# Minibinder variants against a bacterial DUF3343 domain-containing protein

The target was a bacterial DUF3343 domain-containing protein.

Target sequence: MTQYGVVLFYTTSSVMQAEKLLKTEGCSIKLVPTPRQFSSDCGIALRFDWDCREKIKLVLDDAKIEFDAVYFLDKQ

Starting binder sequence: PSSRAIREIEELIDELRRRFEENGDESLLLLARAIEREAEKALAAQERRGDEESPEDRREIISLFRRLRDLAREIIRRLENQ

The predicted pose of the binder on its target:
Amino acid sequence: MTQYGVVLFYTTSSVMQAEKLLKTEGCSIKLVPTPRQFSSDCGIALRFDWDCREKIKLVLDDAKIEFDAVYFLDKQ
Amino acid sequence: PSSRAIREIEELIDELRRRFEENGDESLLLLARAIEREAEKALAAQERRGDEESPEDRREIISLFRRLRDLAREIIRRLENQ
Repeated sequence: MTQYGVVLFYTTSSVMQAEKLLKTEGCSIKLVPTPRQFSSDCGIALRFDWDCREKIKLVLDDAKIEFDAVYFLDKQ
Repeated sequence: PSSRAIREIEELIDELRRRFEENGDESLLLLARAIEREAEKALAAQERRGDEESPEDRREIISLFRRLRDLAREIIRRLENQ
């Protein structure tokens, strides 16, 4: 069973930039509505395979794309 | 306010338009709905703002958010009719 995480952003612009960049990094990602259990500054987020969590943080930090938080998703 | 904010909105409009030309799918519809809501909130906030910005800058920012909102609405309309 694939475990997922979600990365939250402050703006839709950041989500779009992040999605564009992360598509090329070999991680499976998907645009999703921000899960309701999380505080939301932006109504959309990126879901990703949990195993990619450290790569995602590194790629976004390197590209200077600010993100709010990374959470594990316990729904499958 | 400033040229940075204006450039950021312009870039968002350009990227949204580009994605629409490439492929319209569920992800784009979700994105367009979020952008429409953000643009509507930004326009409402500009109506409440006082004298913090020059009239010319405020007018340009309002114009850009209207363009962004209208583009998002067009995308939504097109994709919901597919």

All structures and binding outcomes described here came from prediction, and none was measured.

1. In the R19V+L30M variant, predicted recognition of the target was far poorer than in the starting design. Binder Arg19 had formed a salt bridge with target Glu19, rested against target Met16 and hydrogen-bonded to its backbone. Binder Leu30 had covered a hydrophobic patch of target Leu31, Val32, Pro33 and Ile44. The variant could not be placed reliably on the target. Valine lacks arginine's reach and charge, a plausible cause, although methionine may also have contributed.

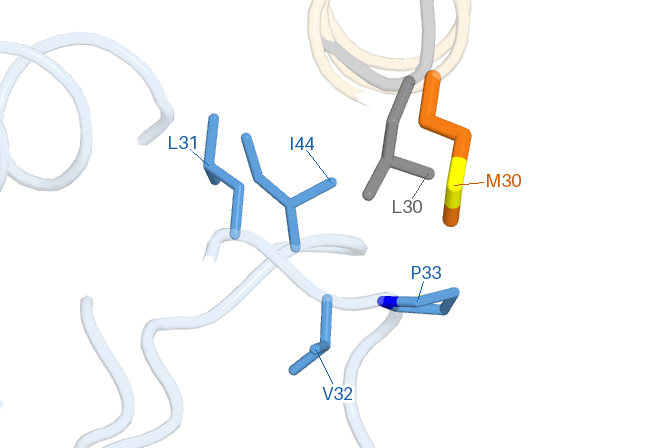
L30M, with the variant overlaid on the earlier pose, showing the old side chain in gray, the new in orange and target Leu31, Val32, Pro33 and Ile44 in blue. These views use one predicted model apiece and draw its polar contacts as dashes; the text counts only contacts that most of the models share.

2. Per the model, L16F+L31P+I35L probably impaired recognition of the target. In the starting binder, Leu31 had packed against target Met16, Leu16 had grazed the same residue, and Ile35 had met target Thr12. No dependable binding arrangement emerged. Proline cannot donate a backbone hydrogen bond and may have distorted the binder's second helix, though it was not tested alone.

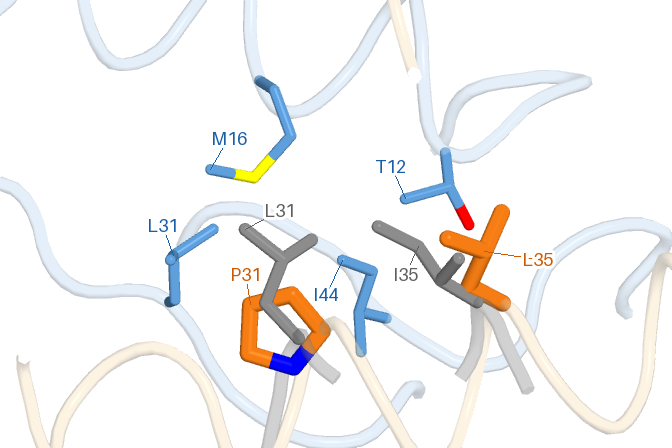
L31P+I35L beside target Thr12, Met16, Leu31 and Ile44.

3. R19Q+S27Y was predicted to disfavor complex formation, and the binder's placement became uncertain. Glutamine is polar but neutral, so it could not reproduce the salt bridge from binder Arg19 to target Glu19. Binder Ser27 had only brushed target Leu31, and a tyrosine ring may have been too bulky there.

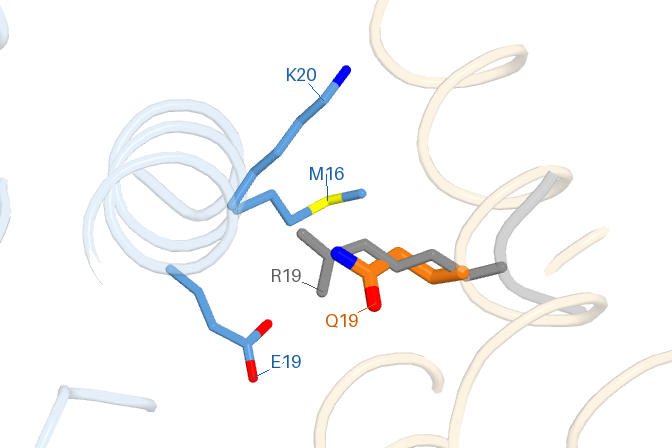
R19Q, with the variant overlaid on the earlier pose, near target Met16, Glu19 and Lys20.

4. With L12F+R18L, the binder was expected to bind the target about as before. On its first helix, Leu12 had touched target Ser13 and Met16, whereas Phe12 met target Met16 and Leu31 in a different overall pose. Binder Arg18 had sat near the like-charged target Lys20, while Leu18 made no lasting contact. Removing that possible repulsion brought no net gain in this combination, and the starting design was retained.

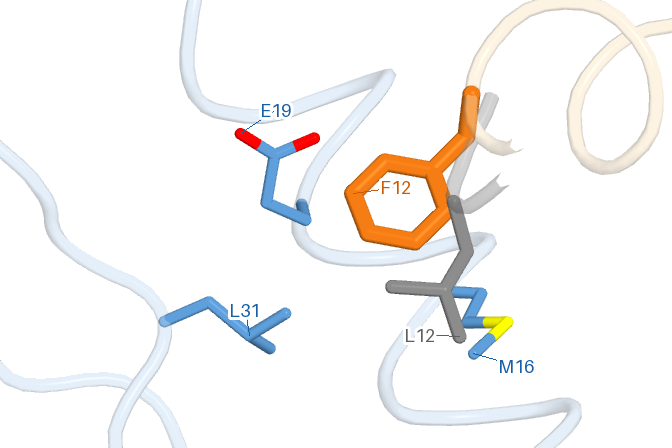
L12F, with the old binder overlaid on the new pose, near target Met16, Glu19 and Leu31.

5. Predicted affinity for the target after L30I+E38A was greatly reduced, with no reliable pose. Binder Glu38 had packed against target Thr12 and hydrogen-bonded to both its side chain and backbone, bonds that alanine's methyl group cannot make. Their loss was a likely factor, but isoleucine, which branches closer to the backbone than leucine, may also have fitted the patch around target Pro33 less well.

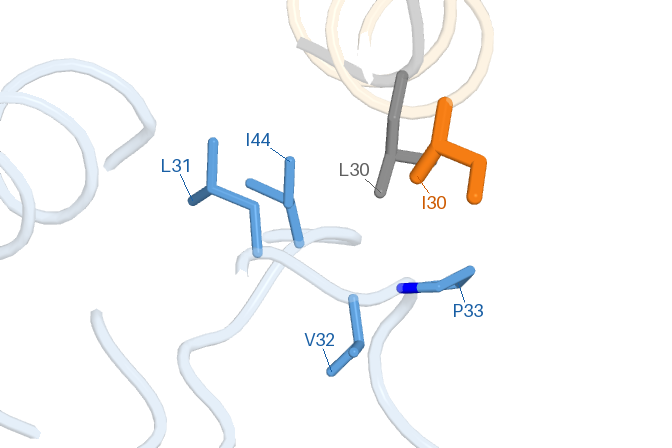
L30I beside target Leu31, Val32, Pro33 and Ile44.

6. In the L30Y+I35V variant, predicted recognition of the target was much improved over the starting design. Where binder Leu30 had spread across target Leu31, Val32, Pro33 and Ile44, Tyr30 rested on Pro33 alone. Binder Val35 kept isoleucine's contact with target Thr12, and binder Ser27 gained a hydrogen bond to the backbone of target Leu31. Aromatic rings pack well against proline, and the smaller valine may have helped the helix settle, but their contributions could not be separated. Both changes were carried forward.

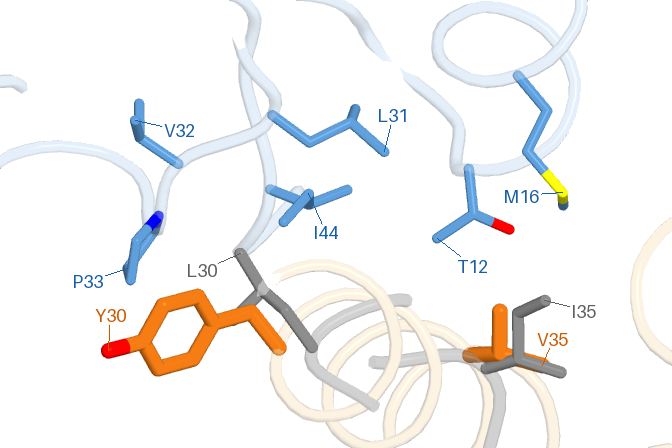
L30Y+I35V beside target Thr12, Met16, Leu31, Val32, Pro33 and Ile44.

7. Per the model, S3R+A5R+L12A probably enhanced recognition of the target over the best design so far. Binder positions 3 and 5 had no sustained contact before or after. Binder Ala12 only skimmed target Ser13 and Met16, against which leucine had packed. A smaller residue may have eased crowding, but the contacts did not explain the gain. All three changes were kept.

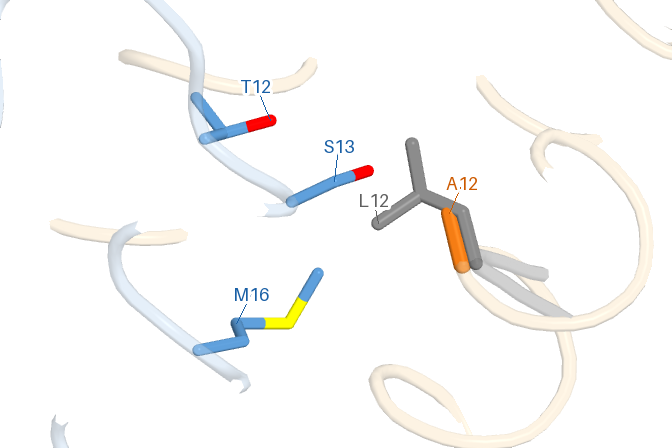
L12A beside target Thr12, Ser13 and Met16.

8. E15L+L28V likely favored complex formation, according to the prediction. Binder Glu15 had lain against target Met16 and formed a salt bridge with target Lys20. Leu15 kept only the Met16 contact, for which a nonpolar side chain was plausibly better suited. Binder Arg19 lost its packing and backbone hydrogen bond with target Met16 and now lay against target Glu19, close to the like charge of target Lys23. That lysine gained a salt bridge with binder Glu22. Binder position 28 made no steady contact with either side chain, though an indirect effect remained possible. Both changes joined the best design so far.

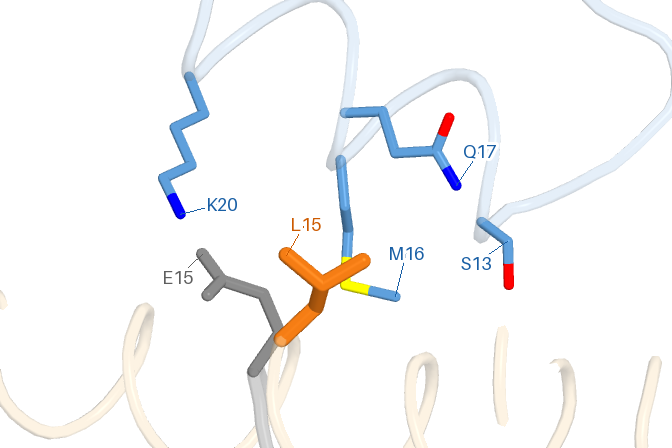
E15L beside target Ser13, Met16, Gln17 and Lys20.

9. With E11N+L31W, the binder was predicted to bind the target far less avidly, and it found no credible pose. Binder Leu31 had nestled among target Met16, Leu31 and Ile44, while binder Glu11 had merely grazed target Gln17. The likelier explanation was that tryptophan's broad, rigid ring did not fit the hydrophobic space that leucine had filled.

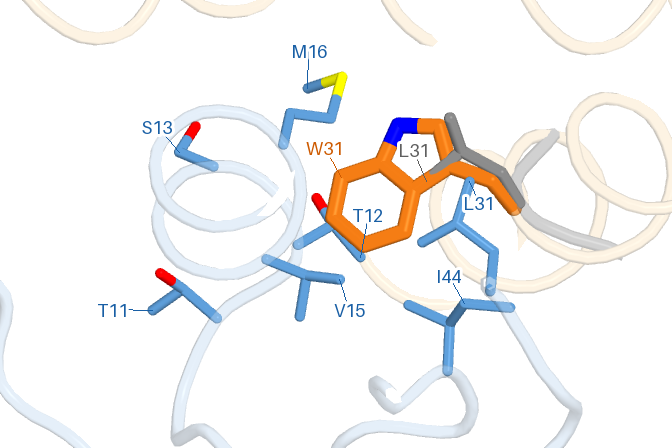
L31W, with the variant overlaid on the earlier pose, among target residues including Thr12, Val15, Met16, Leu31 and Ile44.

10. Computed affinity for the target after A12E+L15F+R37Q was sharply reduced. Binder Glu12 pressed against target Ser13 and Met16, which alanine had scarcely reached, and binder Phe15 stayed on Met16. Binder Gln37 lost arginine's faint contact with target Gly43, and binder Arg19 stopped packing against target Glu19. Added charge and bulk around the nonpolar methionine may have been the problem, although no single change could be blamed.

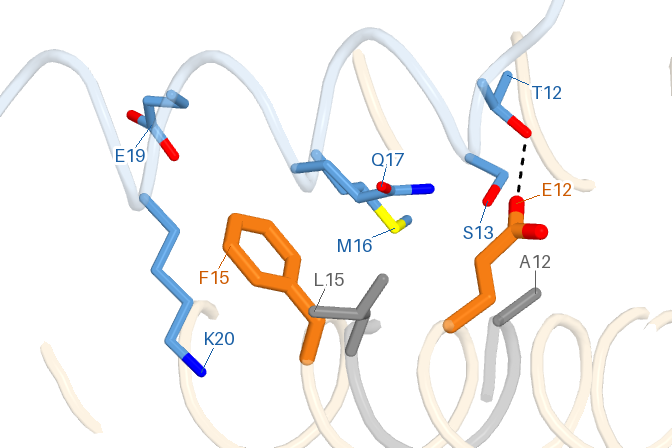
A12E+L15F beside target Thr12, Ser13, Met16, Gln17, Glu19 and Lys20.

11. In the E22K+A34L+E38K variant, modelled recognition of the target was far poorer than in the best design so far. No trustworthy pose remained, and each change had a plausible cost. Binder Lys22 put a positive charge where glutamate had paired with target Lys23. Binder Leu34 added bulk where alanine had sat against target Gly43 and Ile44. Binder Lys38 had a side chain unable to accept hydrogen bonds from target Thr12.

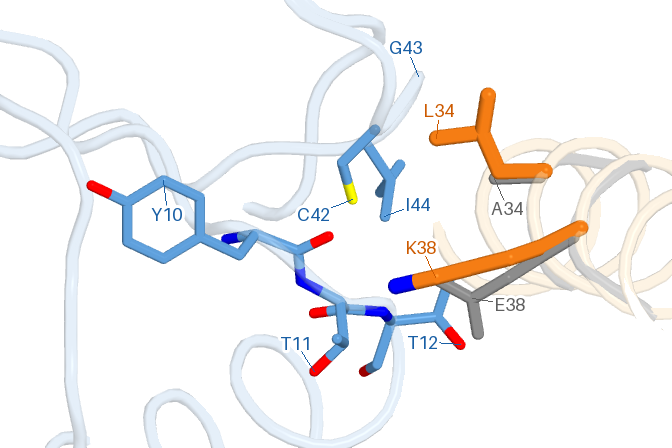
A34L+E38K, with the variant overlaid on the earlier pose, near target Tyr10, Thr11, Thr12, Cys42, Gly43 and Ile44.

12. Per the model, Y30M+L31I probably impaired recognition of the target. Binder Met30 spread over target Leu31, Val32, Pro33 and Ile44, as the original leucine had, and binder Ile31 still met target Met16, Leu31 and Ile44. Binder Leu15 gained contact with target Gln17. However, binder Ser27 lost its hydrogen bond to the target backbone, and binder Ala34 and Arg19 no longer packed against target Gly43 and Glu19, respectively. Broader coverage at position 30 apparently did not make up for a less favorable seating of the helices.

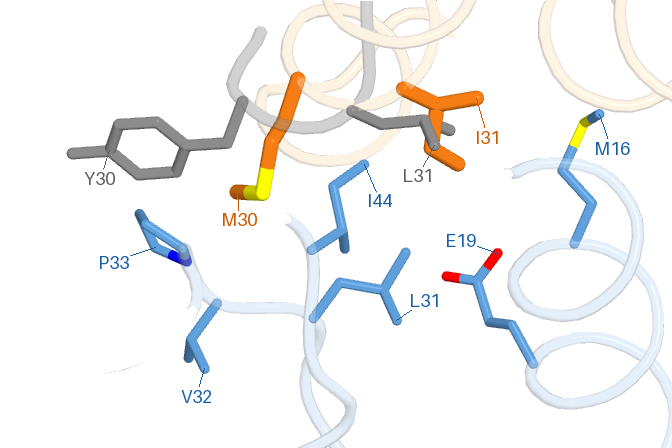
Y30M+L31I beside target Met16, Glu19, Leu31, Val32, Pro33 and Ile44.

13. L31V+V35N was predicted to strongly disfavor complex formation. Binder Val31 still touched target Leu31 and Ile44 but no longer reached target Met16, which also lost its contact with binder Leu16. Binder Asn35 stayed against target Thr12 and added a hydrogen bond to it. Elsewhere in the binder, Tyr30 gained packing and a backbone hydrogen bond with target Leu31, Glu11 met target Gln17, and Arg19 no longer lay against target Glu19 or near Lys23. The new contacts seemingly could not offset the poorer enclosure of target Met16 or the cost of burying a polar asparagine.

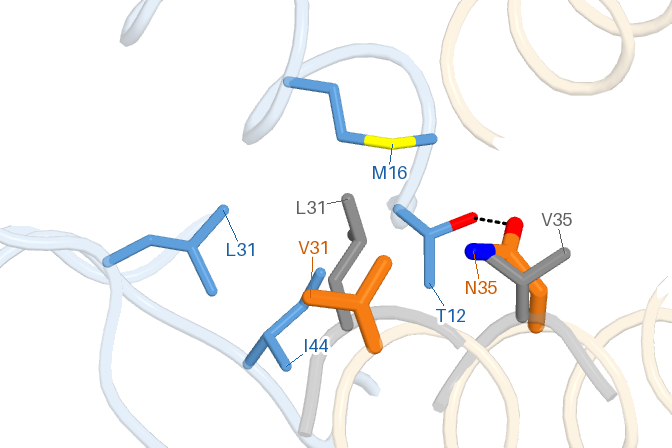
L31V+V35N beside target Thr12, Met16, Leu31 and Ile44.

14. With E11Q+K41I, the binder was expected to bind the target much as before. Binder Gln11 brushed target Gln17 as glutamate had, and binder Ile41 lost lysine's marginal contact with target Asp41. Both positions appeared peripheral to the interface, and neither change was kept.

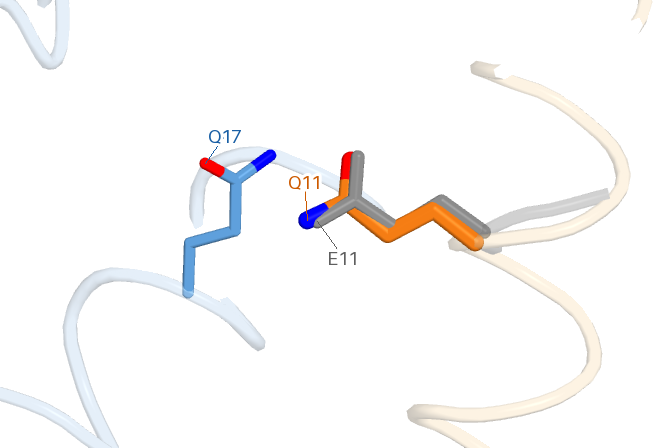
E11Q beside target Gln17.

15. Predicted affinity for the target after E11L+L15M was essentially unchanged. Binder Leu11 lost the slight contact with target Gln17, while binder Met15 kept leucine's contact with target Met16 and also reached target Ser13 and Gln17. A flexible nonpolar side chain thus seemed acceptable at position 15, but the pair brought no advantage and was not carried forward.

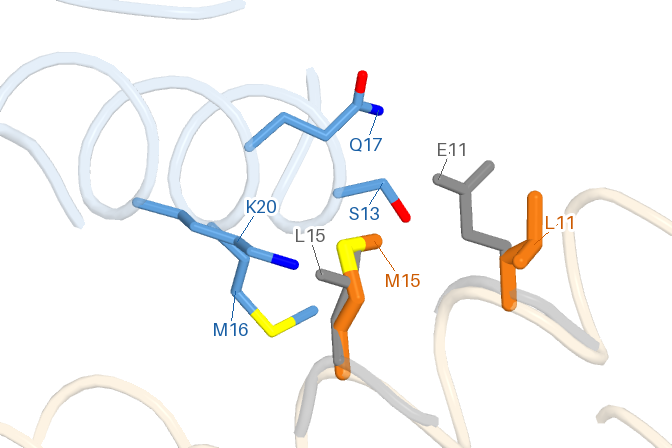
E11L+L15M beside target Ser13, Met16, Gln17 and Lys20.

16. In the N23H+L31A variant, predicted recognition of the target was far poorer than in the best design so far, with no convincing pose. Binder Asn23 lay in a loop and had no persistent contact with the target. The loss therefore more probably came from binder Ala31, which was presumably too short to span target Met16, Leu31 and Ile44 as leucine had.

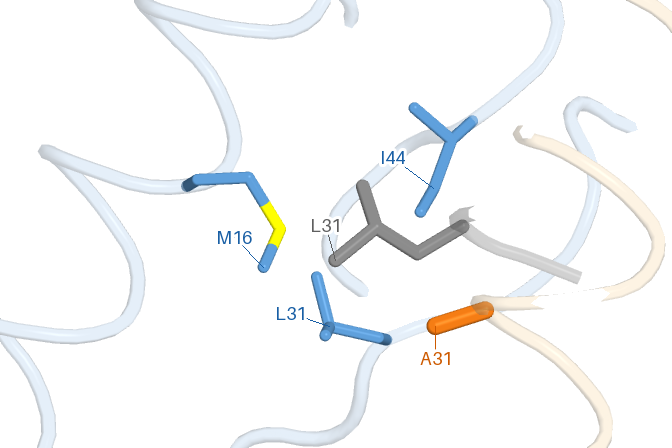
L31A beside target Met16, Leu31 and Ile44.

17. Per the model, R19K+E38L probably impaired recognition of the target severely, and the binder could not be positioned with confidence. Lysine kept the positive charge of binder Arg19, though not the geometry with which it had paired with target Glu19. Leucine could not replace the hydrogen bonds from binder Glu38 to target Thr12, which seemed the greater chemical loss, but neither change was tested alone.

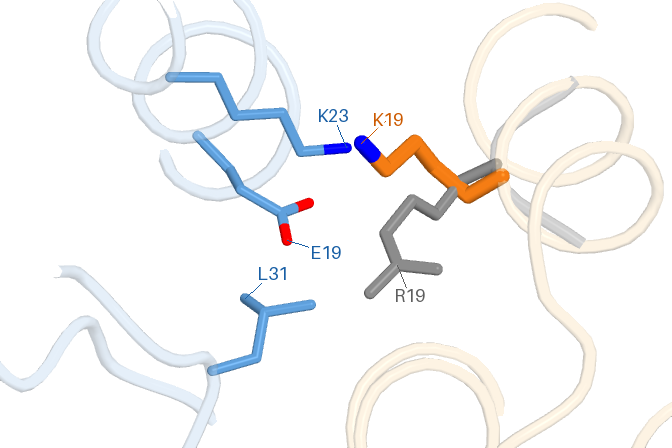
R19K, with the variant overlaid on the earlier pose, near target Glu19, Lys23 and Leu31.

The best design overall was variant 8, which carried S3R+A5R+L12A+E15L+L28V+L30Y+I35V. It was predicted to bind far better than the starting design, and its interface was modelled with confidence.

Final binder sequence: PSRRRIREIEEAIDLLRRRFEENGDESVLYLARAVEREAEKALAAQERRGDEESPEDRREIISLFRRLRDLAREIIRRLENQ

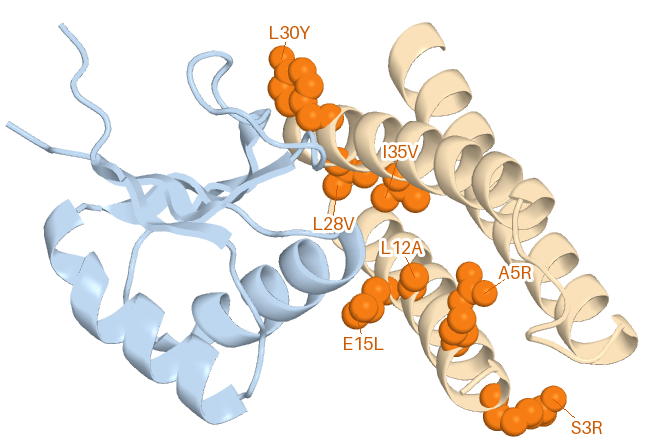
The whole final complex, with the target in pale blue, the binder in pale orange and the side chains that differ from the start as orange spheres.

The predictions favored a closely fitted hydrophobic center around target Met16, Leu31 and Ile44. Leucine at binder position 31 touched all three, and every variant with proline, tryptophan, isoleucine, valine or alanine there fared worse. Binder Leu15 and Leu16 further enclosed target Met16, with methionine tolerated at position 15. The favored binder also placed Tyr30 on target Pro33 and used compact side chains nearby: Ala34 against target Gly43 and Ile44, Val35 against target Thr12, and Ala12 near target Ser13.

Around this center, the predictions favored matched polar partners. Binder Glu38 hydrogen-bonded to target Thr12, binder Ser27 to the backbone of target Leu31, and binder Arg19 and Glu22 formed salt bridges with target Glu19 and Lys23, respectively. They disfavored binders that replaced Glu38 or Arg19, reversed the charge at position 22, enlarged position 34, made position 35 polar, or crowded target Met16 with charge and bulk. Because every variant combined changes, these preferences for individual positions remained inferences.